The target is NuoE, a subunit of NADH-quinone oxidoreductase from Chloroflexota. Its binding site combines helices and loops, with hydrophobic and aromatic patches among charged and polar residues.

Target sequence: MGLRETYAAEIDALLARYAQPRSAVLALLYLAQDEYGHLTDAAVREVAELIGVPPTDVFEVAGFYSLLYRQPVGRWVLQVCDDVPCCFCGAEELISALQDTLGIRVDQTTADGMFTLQRVKCLADCNRAPLLQANLEYYGNLEPAKIGELLDTLRARAASGEALSVSGRFAGQ

The starting design is a helical minibinder of 69 residues: SLERLFRRFLESLVREGIFNRLIRRGISREELRRILRHFEEFIRRFMDNEEDIELMMEDFRRFLRRFVR

A model of the two together, with the target as the first chain:
Amino acid sequence: MGLRETYAAEIDALLARYAQPRSAVLALLYLAQDEYGHLTDAAVREVAELIGVPPTDVFEVAGFYSLLYRQPVGRWVLQVCDDVPCCFCGAEELISALQDTLGIRVDQTTADGMFTLQRVKCLADCNRAPLLQANLEYYGNLEPAKIGELLDTLRARAASGEALSVSGRFAGQ
Amino acid sequence: SLERLFRRFLESLVREGIFNRLIRRGISREELRRILRHFEEFIRRFMDNEEDIELMMEDFRRFLRRFVR
Repeated sequence: MGLRETYAAEIDALLARYAQPRSAVLALLYLAQDEYGHLTDAAVREVAELIGVPPTDVFEVAGFYSLLYRQPVGRWVLQVCDDVPCCFCGAEELISALQDTLGIRVDQTTADGMFTLQRVKCLADCNRAPLLQANLEYYGNLEPAKIGELLDTLRARAASGEALSVSGRFAGQ
Repeated sequence: SLERLFRRFLESLVREGIFNRLIRRGISREELRRILRHFEEFIRRFMDNEEDIELMMEDFRRFLRRFVR
């Protein structure tokens, strides 16, 4: 089942937002990423077909944006700031606690597809360190010993059918 | 005209602190410069409608702002 069958109305709206179909390429790539979890070759070809351009042009766009996920990610992408100020405030302890609790290492995804753990840097509110971003949500002043409660809450939200977006939609918000 | 629009777009990224926040998130200055250069080239190659270009730039700016803190 392709994007057209699942998101016909949203695709129509995105194509109508711009005067020319090819202008919707980024919006459609983020839609595809939300549907498939990352940008597979098939997803990129699907977007190219929707806007009527050669796939190589769309692969070039998808390949150059580090903000697009070219490999699978979990329902929740957990990002811990490891910038120097955050390291002094317990970021490494938080990362270790997450790895132990989830049974994965940084840049891995749990076997059930629920969590991916990543290190990031940010201009963040370091007075609230240690910081964790779960998809688009920030959590500060975290205690490593209590991250299990946060993870359980995130699992429950995903299990309830809450619509999750790892990066947000490019347009149409 | 595209050069002028793109310069204003870049100035807005700097003014709003988005450029610095992306670098702090671990995107190197070289990588960010490459991303922005490819975005400009994509616009030049793919788009010829000034209204769409302005809208794309605004959508991309809002997306980048939302993606980083």

All structures and effects on binding here are computed estimates, and none has been tested by experiment. Each trial makes replacements in the parent, the best binder so far. Replaced residues and numbered helices always belong to the binder.

## Trial 1: I27Q/D52I

Loop residue Ile27 has no lasting target contact. Asp52, in helix 4, lies against target Tyr18 and hydrogen-bonds to Ser23 and the backbone of Ala19 and Gln20. Is predicted binding better after I27Q/D52I, or not?

It is far worse, and the binder cannot be placed reliably. Isoleucine cannot make aspartate's hydrogen bonds, a likely cause, although I27Q may contribute.

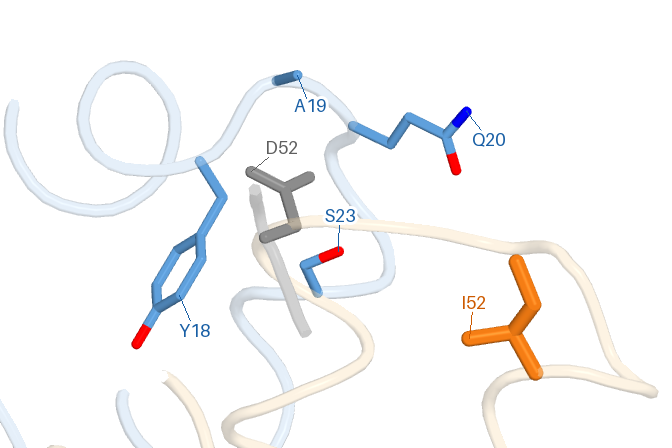
D52I on the parent's pose, with the old side chain gray, the new one orange, and target Tyr18, Ala19, Gln20 and Ser23 blue. The close-ups each come from a single predicted structure, whose polar contacts are dashed; only those that persist from model to model count as bonds in the text.

## Trial 2: N20P/R21D

Asn20 and Arg21, in helix 2, make no consistent contact with NuoE. Would N20P/R21D help or hurt the interaction?

Neither, really: predicted binding is about the same, and the parent stays. The new residues also keep clear of the target, which probably explains why.

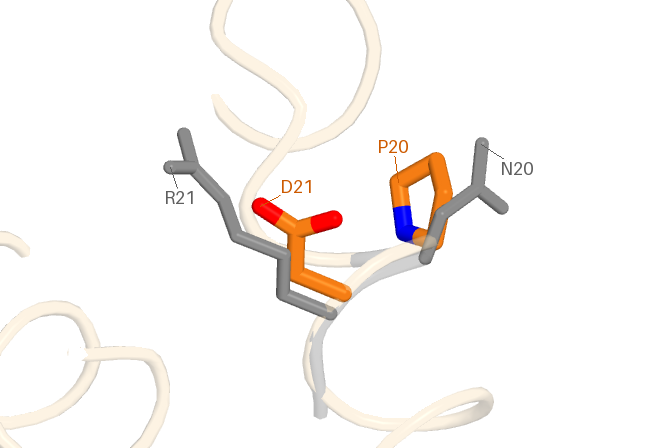
N20P/R21D, with no target residue near enough to draw.

## Trial 3: R24E/F67Y

Arg24, in helix 2, does not engage the target, and Phe67, in helix 4, only grazes target Ser167. Does R24E/F67Y render the binder less effective?

No, it is predicted to be more effective, and it becomes the parent. Tyr67 rests against target Leu136, Ala163, Ser165 and Val166, while Glu24 finds no partner. Binder His38 also gains a hydrogen bond to the backbone of target Phe64. Tyrosine's ring and hydroxyl plausibly suit this partly polar patch, but neither replacement is tested alone.

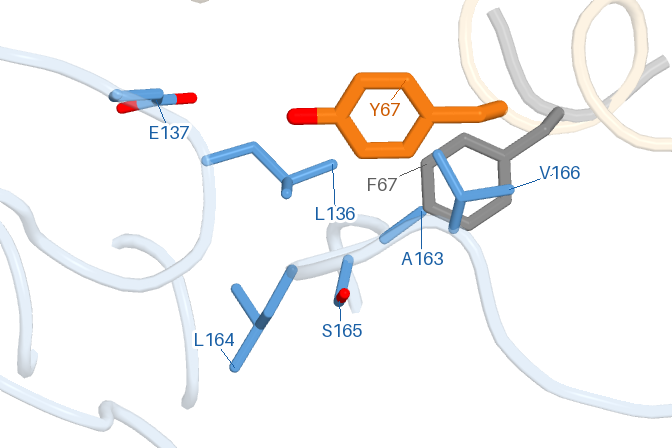
F67Y beside target Leu136, Glu137 and Ala163 through Val166.

## Trial 4: G26L/F39W

Loop residue Gly26 shares a backbone hydrogen bond with target Tyr138, and Phe39, in helix 3, meets target Leu26. Does G26L/F39W make the binder bind better?

No, predicted binding is far worse, with no convincing complex. Both replacements add bulk, which could distort the loop or crowd target Leu26.

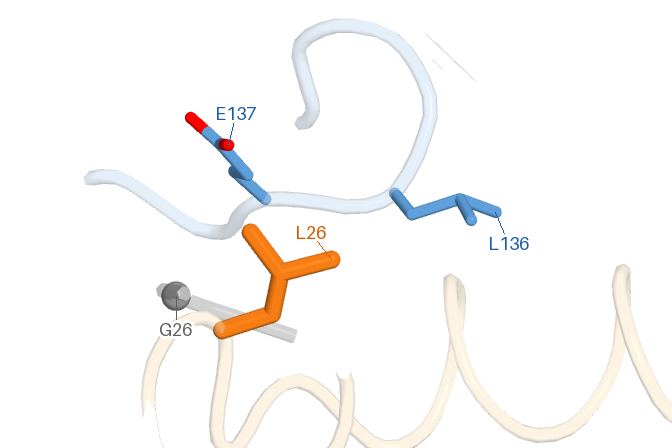
G26L on the parent's pose, near target Leu136 and Glu137.

## Trial 5: R25E/R45M

Arg25, in helix 2, forms a salt bridge with target Glu162 and a hydrogen bond to the Ala163 backbone, despite lying near target Arg157. Arg45, in helix 3, pairs with target Glu60. Is binding expected to be better after R25E/R45M, or not?

It is expected to be far worse, and the binder's position becomes uncertain. Losing positive charge opposite these glutamates is the likely reason, and Glu25 could add repulsion.

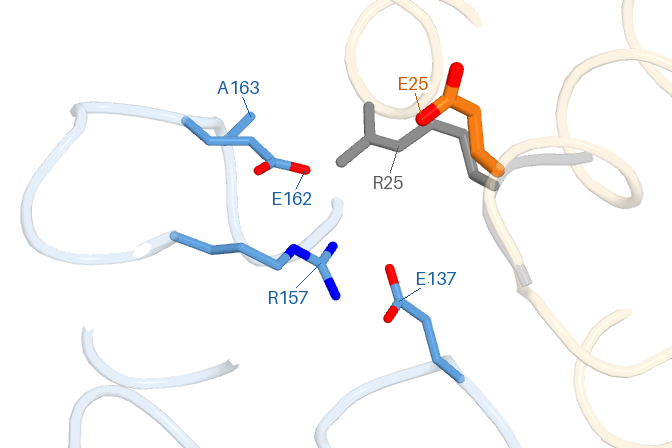
R25E on the parent's pose, near target Glu137, Arg157, Glu162 and Ala163.

## Trial 6: D48G/F63I

Loop residue Asp48 hydrogen-bonds to target Gln20. Phe63, in helix 4, nestles among target Tyr30, Val166, Ser167, Arg169 and Phe170. Would D48G/F63I help or hurt?

It hurts greatly in the prediction, leaving no dependable binding arrangement. Glycine removes a hydrogen-bonding side chain and isoleucine replaces a broad ring; either loss could be responsible.

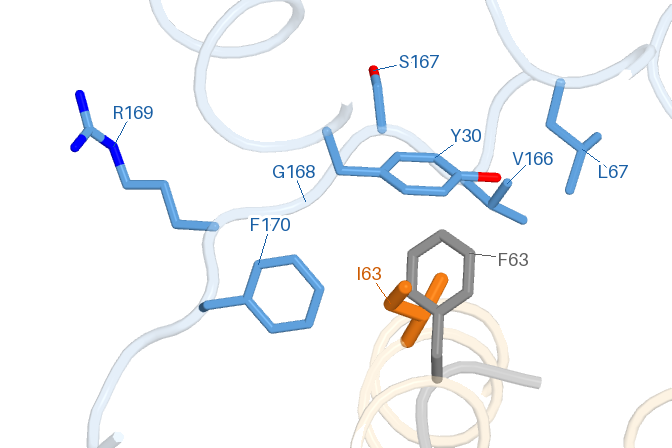
F63I among target Tyr30, Leu67 and Val166 through Phe170.

## Trial 7: D48A/N49S

Next to Asp48 and its hydrogen bond to target Gln20, Asn49 brushes target Ala19 and Gln20. Does D48A/N49S render the binder less effective?

Yes, far less by prediction, with no reliable placement. Both variants lacking Asp48 fare badly, suggesting that its carboxylate matters, though each carries another replacement.

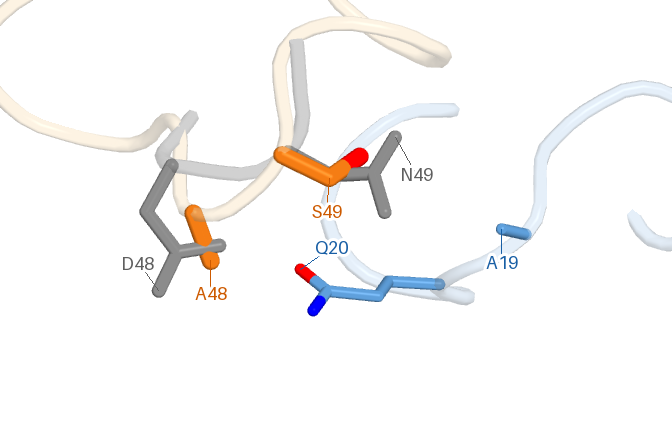
D48A/N49S on the parent's pose, beside target Ala19 and Gln20.

## Trial 8: L55M/D59N

In helix 4, Leu55 leans on target Arg17 and Tyr18. Asp59 forms a salt bridge with the former and a hydrogen bond with the latter, and touches target Phe170. Does L55M/D59N improve binding?

No, computed binding falls sharply, and no clear complex emerges. Asparagine keeps aspartate's size but lacks its charge, so the salt bridge is a plausible casualty. The more flexible methionine may also fit less well.

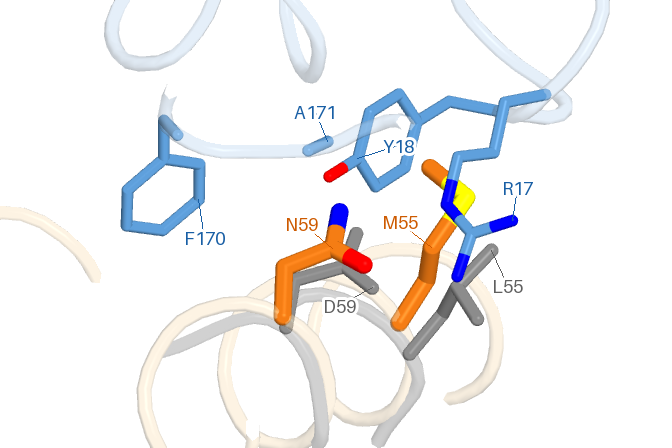
L55M/D59N on the parent's pose, near target Arg17, Tyr18, Phe170 and Ala171.

## Trial 9: H38E/F42I

In helix 3, His38 lies along target Phe64, Tyr65 and Ser66, hydrogen-bonding to the backbone of Phe64 and Ser66. Binder Phe42 contacts target Val25, Leu26, Val61 and Phe64. Is modeled binding better after H38E/F42I, or not?

Better, yes, and both replacements are kept. Glu38 hydrogen-bonds to the backbone and side chain of target Ser66, and Ile42 fits against target Leu26, Val61, Phe64 and Tyr65. Binder Asp48 gains a salt bridge with target Arg22, though helix 4 loses some packing. A carboxylate can accept hydrogen bonds from both amide and hydroxyl, and isoleucine preserves hydrophobic contact, so either replacement may help.

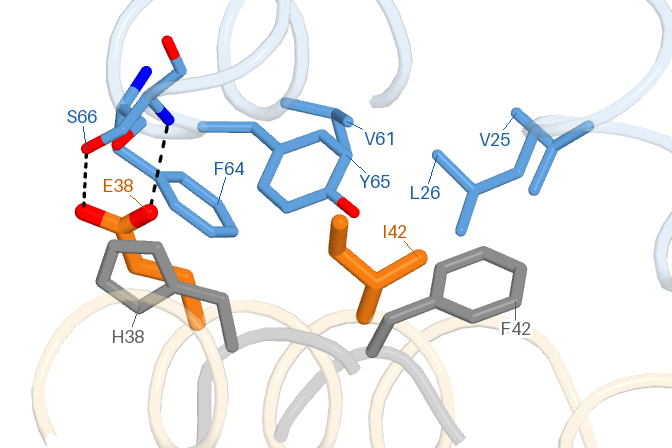
H38E/F42I with target Val25, Leu26, Val61, Phe64, Tyr65 and Ser66.

## Trial 10: S28V/E38F

Loop residue Ser28 touches target Leu123, while Glu38 holds target Ser66 through hydrogen bonds. Would S28V/E38F help or hurt?

It is predicted to hurt. Val28 meets target Tyr138, and Phe38 reaches target Leu26, Val61, Phe64, Tyr65 and Leu68. However, the bonds to Ser66 vanish, and binder Phe39 and Ile42 lose contact with target Leu26. The new ring seems to compete with its neighbors for the same surface.

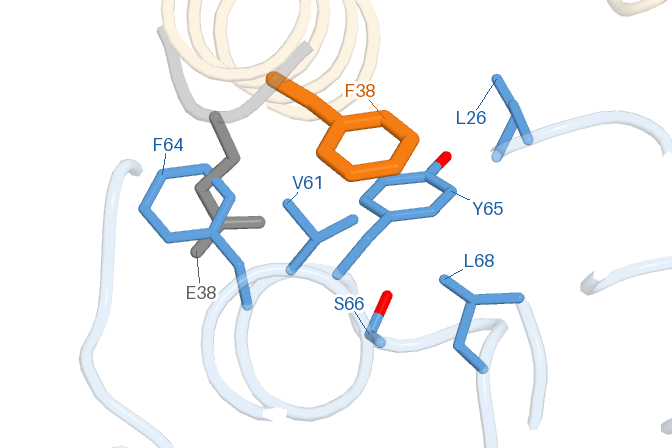
E38F with target Leu26, Val61, Phe64, Tyr65, Ser66 and Leu68.

## Trial 11: M56L/F63P

In helix 4, Met56 touches target Leu26, and Phe63 now rests on target Arg169 and Phe170. Does M56L/F63P render the binder less effective?

Yes, it is predicted to be far less effective and has no well-defined position. Proline removes the aromatic ring and tends to break helices, making it the likelier cause, though M56L cannot be cleared.

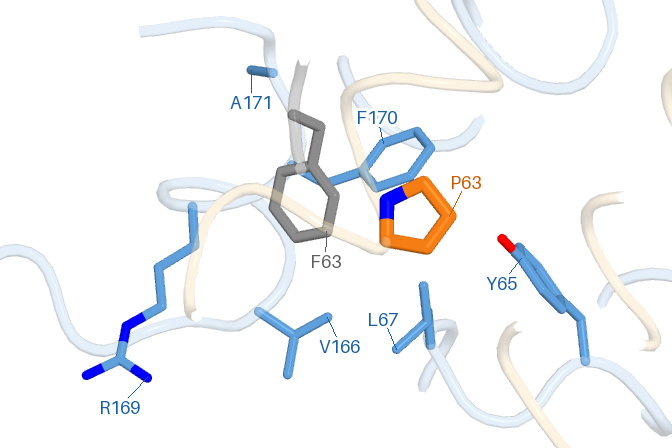
F63P on the parent's pose, near target Tyr65, Leu67, Val166, Arg169 and Phe170.

## Trial 12: E30Y/I35L

In helix 3, Glu30 skims target Cys122 and Leu123, and Ile35 contacts target Leu67. Does E30Y/I35L make the binder bind better?

Yes, predicted binding goes up, and this becomes the parent. Tyr30 settles against target Ala124, while Leu35 keeps target Leu67 and adds Tyr65. Broader nonpolar contact probably helps, though each replacement's share is unknown.

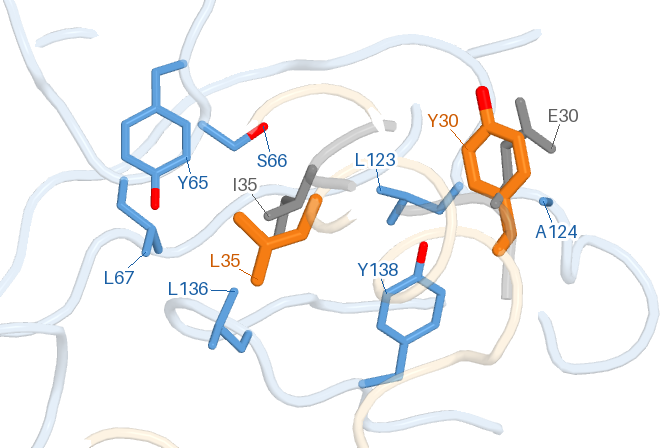
E30Y/I35L near target Tyr65, Leu67, Leu123 and Ala124.

## Trial 13: E40I/F60V

Glu40, in helix 3, has no regular target partner, and Phe60, in helix 4, now only brushes target Tyr65 and Leu67. Is predicted binding better after E40I/F60V, or not?

It is worse. Ile40 stays off the target and Val60 reaches target Phe170, but binder Phe63 loses that same contact and Leu35 loses target Tyr65. These shifts may matter, or Glu40 may support the binder's own fold.

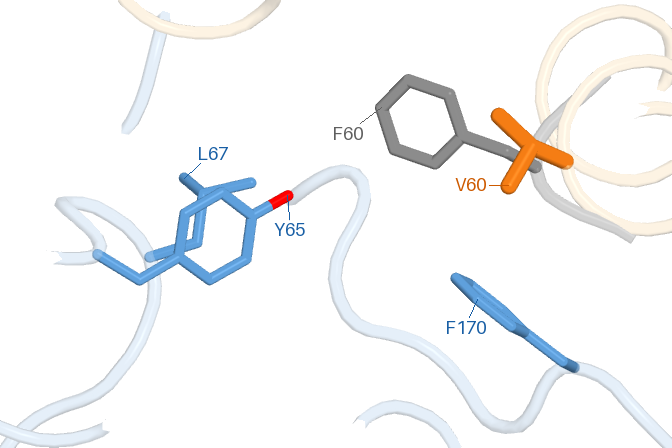
F60V with target Tyr65, Leu67 and Phe170.

## Trial 14: F60V/R66A

Along helix 4 from Phe60, with its light touch on target Tyr65 and Leu67, Arg66 lies against target Phe170. Would F60V/R66A help or hurt?

It hurts predicted binding. Val60 again meets target Phe170, but Ala66 makes no lasting contact and Leu35 loses target Tyr65. Removing arginine's long side chain plausibly costs useful packing.

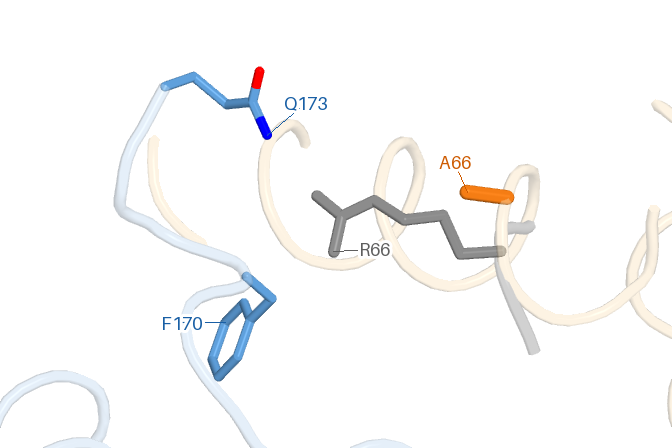
R66A with target Phe170 and Gln173.

## Trial 15: R29E/F60V

Arg29, in helix 3, makes no consistent target contact, while Phe60 grazes target Tyr65 and Leu67. Does R29E/F60V render the binder less effective?

No, it is predicted to be about equally effective, and the parent stays. Glu29 remains unengaged, while Val60 and binder Met56 gain contact with target Phe170. Valine thus appears tolerable, which points toward E40I and R66A in the preceding trials, unless R29E offsets a cost here.

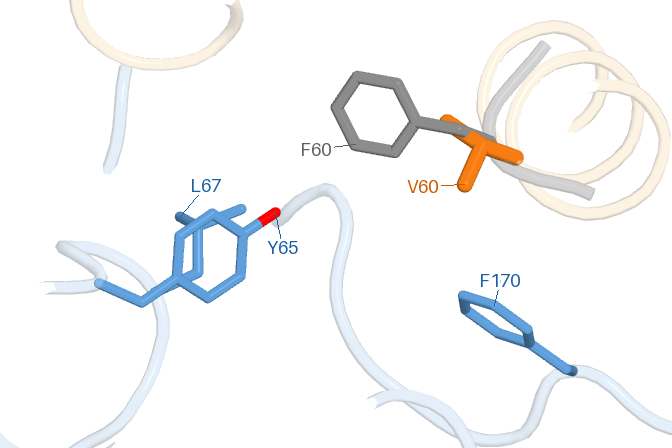
F60V beside target Tyr65, Leu67 and Phe170.

## Trial 16: I27Y/F60L

Loop residue Ile27 now rests on target Leu136, and Phe60 sits at the edge of target Tyr65 and Leu67. Does I27Y/F60L improve binding?

No, the variant is predicted to bind worse. Tyr27 keeps target Leu136 and Leu60 just reaches target Tyr30 and Tyr65, but binder Arg25 loses its salt bridges to target Glu137 and Glu162. The larger loop residue may displace that nearby arginine.

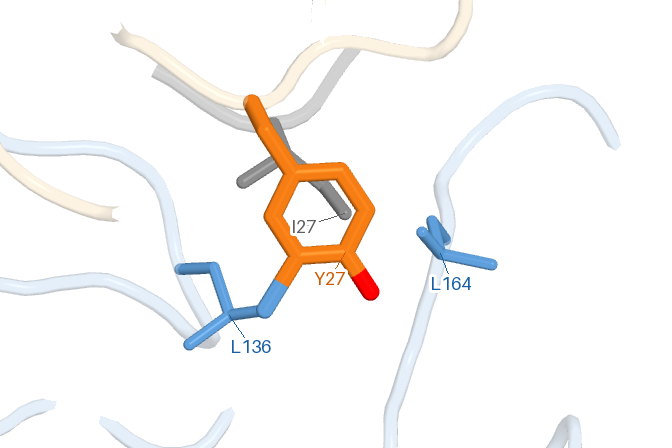
I27Y with target Leu136 and Leu164.

## Trial 17: E31W/F46V

In helix 3, Glu31 skims target Ser66, Gln133, Leu136 and Tyr138. Binder Phe46 sits against target Val25, Ile51, Asp57 and Val61, and its backbone hydrogen-bonds to target Arg22. Is computed binding better after E31W/F46V, or not?

It is worse. Trp31 packs against target Ser66, Leu67, Gln133 and Leu136, but Val46 only brushes target Gln20, Arg22 and Ser23. Salt bridges from binder Asp48 to target Arg22 and binder Arg25 to target Glu137 also disappear. Valine seems too short for the pocket that phenylalanine fills.

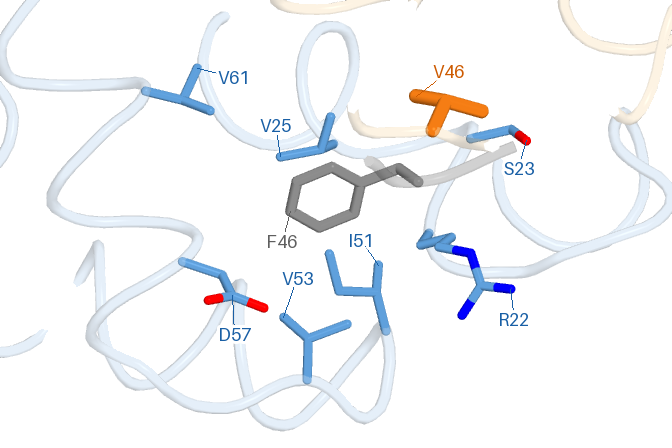
F46V with target Arg22, Ser23, Val25, Ile51, Asp57 and Val61.

## Trial 18: E38D/F46W

Glu38 hydrogen-bonds to target Ser66, and Phe46 occupies the pocket around target Val25, Ile51 and Val61. Would E38D/F46W help or hurt?

It hurts greatly by prediction, and no trustworthy complex results. Both replacements keep their chemical class but alter size: aspartate may fall short of Ser66, and tryptophan may overfill the pocket.

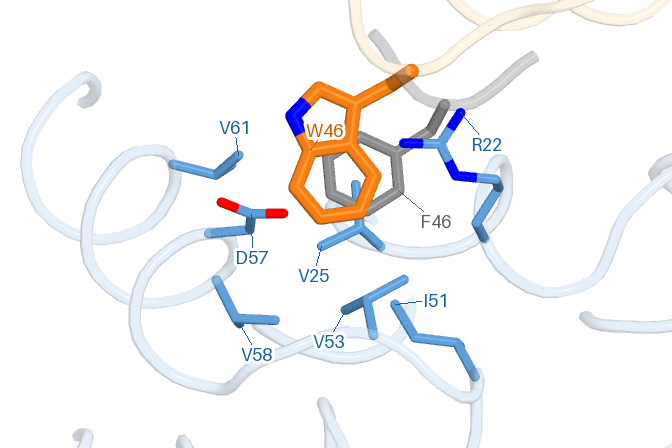
F46W with target Arg22, Val25, Ile51, Val53, Asp57, Val58 and Val61.

## The resulting design

The best design comes from trial 12 and carries R24E/E30Y/I35L/H38E/F42I/F67Y. It is predicted to be far better than the start, with a confidently modeled interface.

Its sequence: SLERLFRRFLESLVREGIFNRLIERGISRYELRRLLREFEEIIRRFMDNEEDIELMMEDFRRFLRRYVR

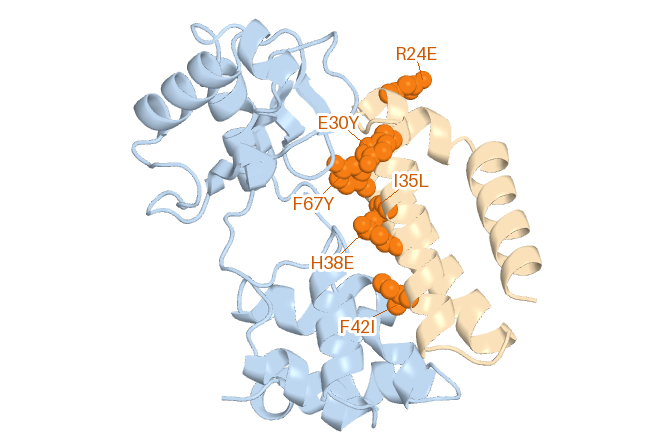
The whole complex, with the target pale blue, the binder pale orange and side chains that differ from the start as orange spheres.

## What this target wants

Because replacements come in pairs, the preferences of single positions are inferred. The predictions favor a hydrophobic center of well-matched side chains: binder Leu35, Phe39, Ile42 and Met56 over target Leu26, Val61, Phe64, Tyr65 and Leu67, with binder Phe46 in the pocket by target Val25 and Ile51. Beyond that center, they favor binder Phe63 and the long Arg66 against target Phe170, binder Tyr30 against target Ala124, and binder Tyr67, which in the final model hydrogen-bonds to target Glu137.

They also favor specific polar partners. Acidic binder residues Glu38, Asp48, Asp52 and Asp59 serve target Ser66, Arg22, the Ala19 to Ser23 stretch and Arg17, respectively. Binder Arg25 faces target Glu137 and Glu162, binder Arg45 faces target Glu60, and the small binder Gly26 meets the backbone of target Tyr138.

Binder positions 20, 21, 24 and 29 appear tolerant, and position 60 can accept valine. The predictions argue against removing or reversing paired charges, trading hydrogen bonds for hydrophobic bulk, enlarging loop residues 26 and 27, resizing Phe46, or placing proline within helix 4.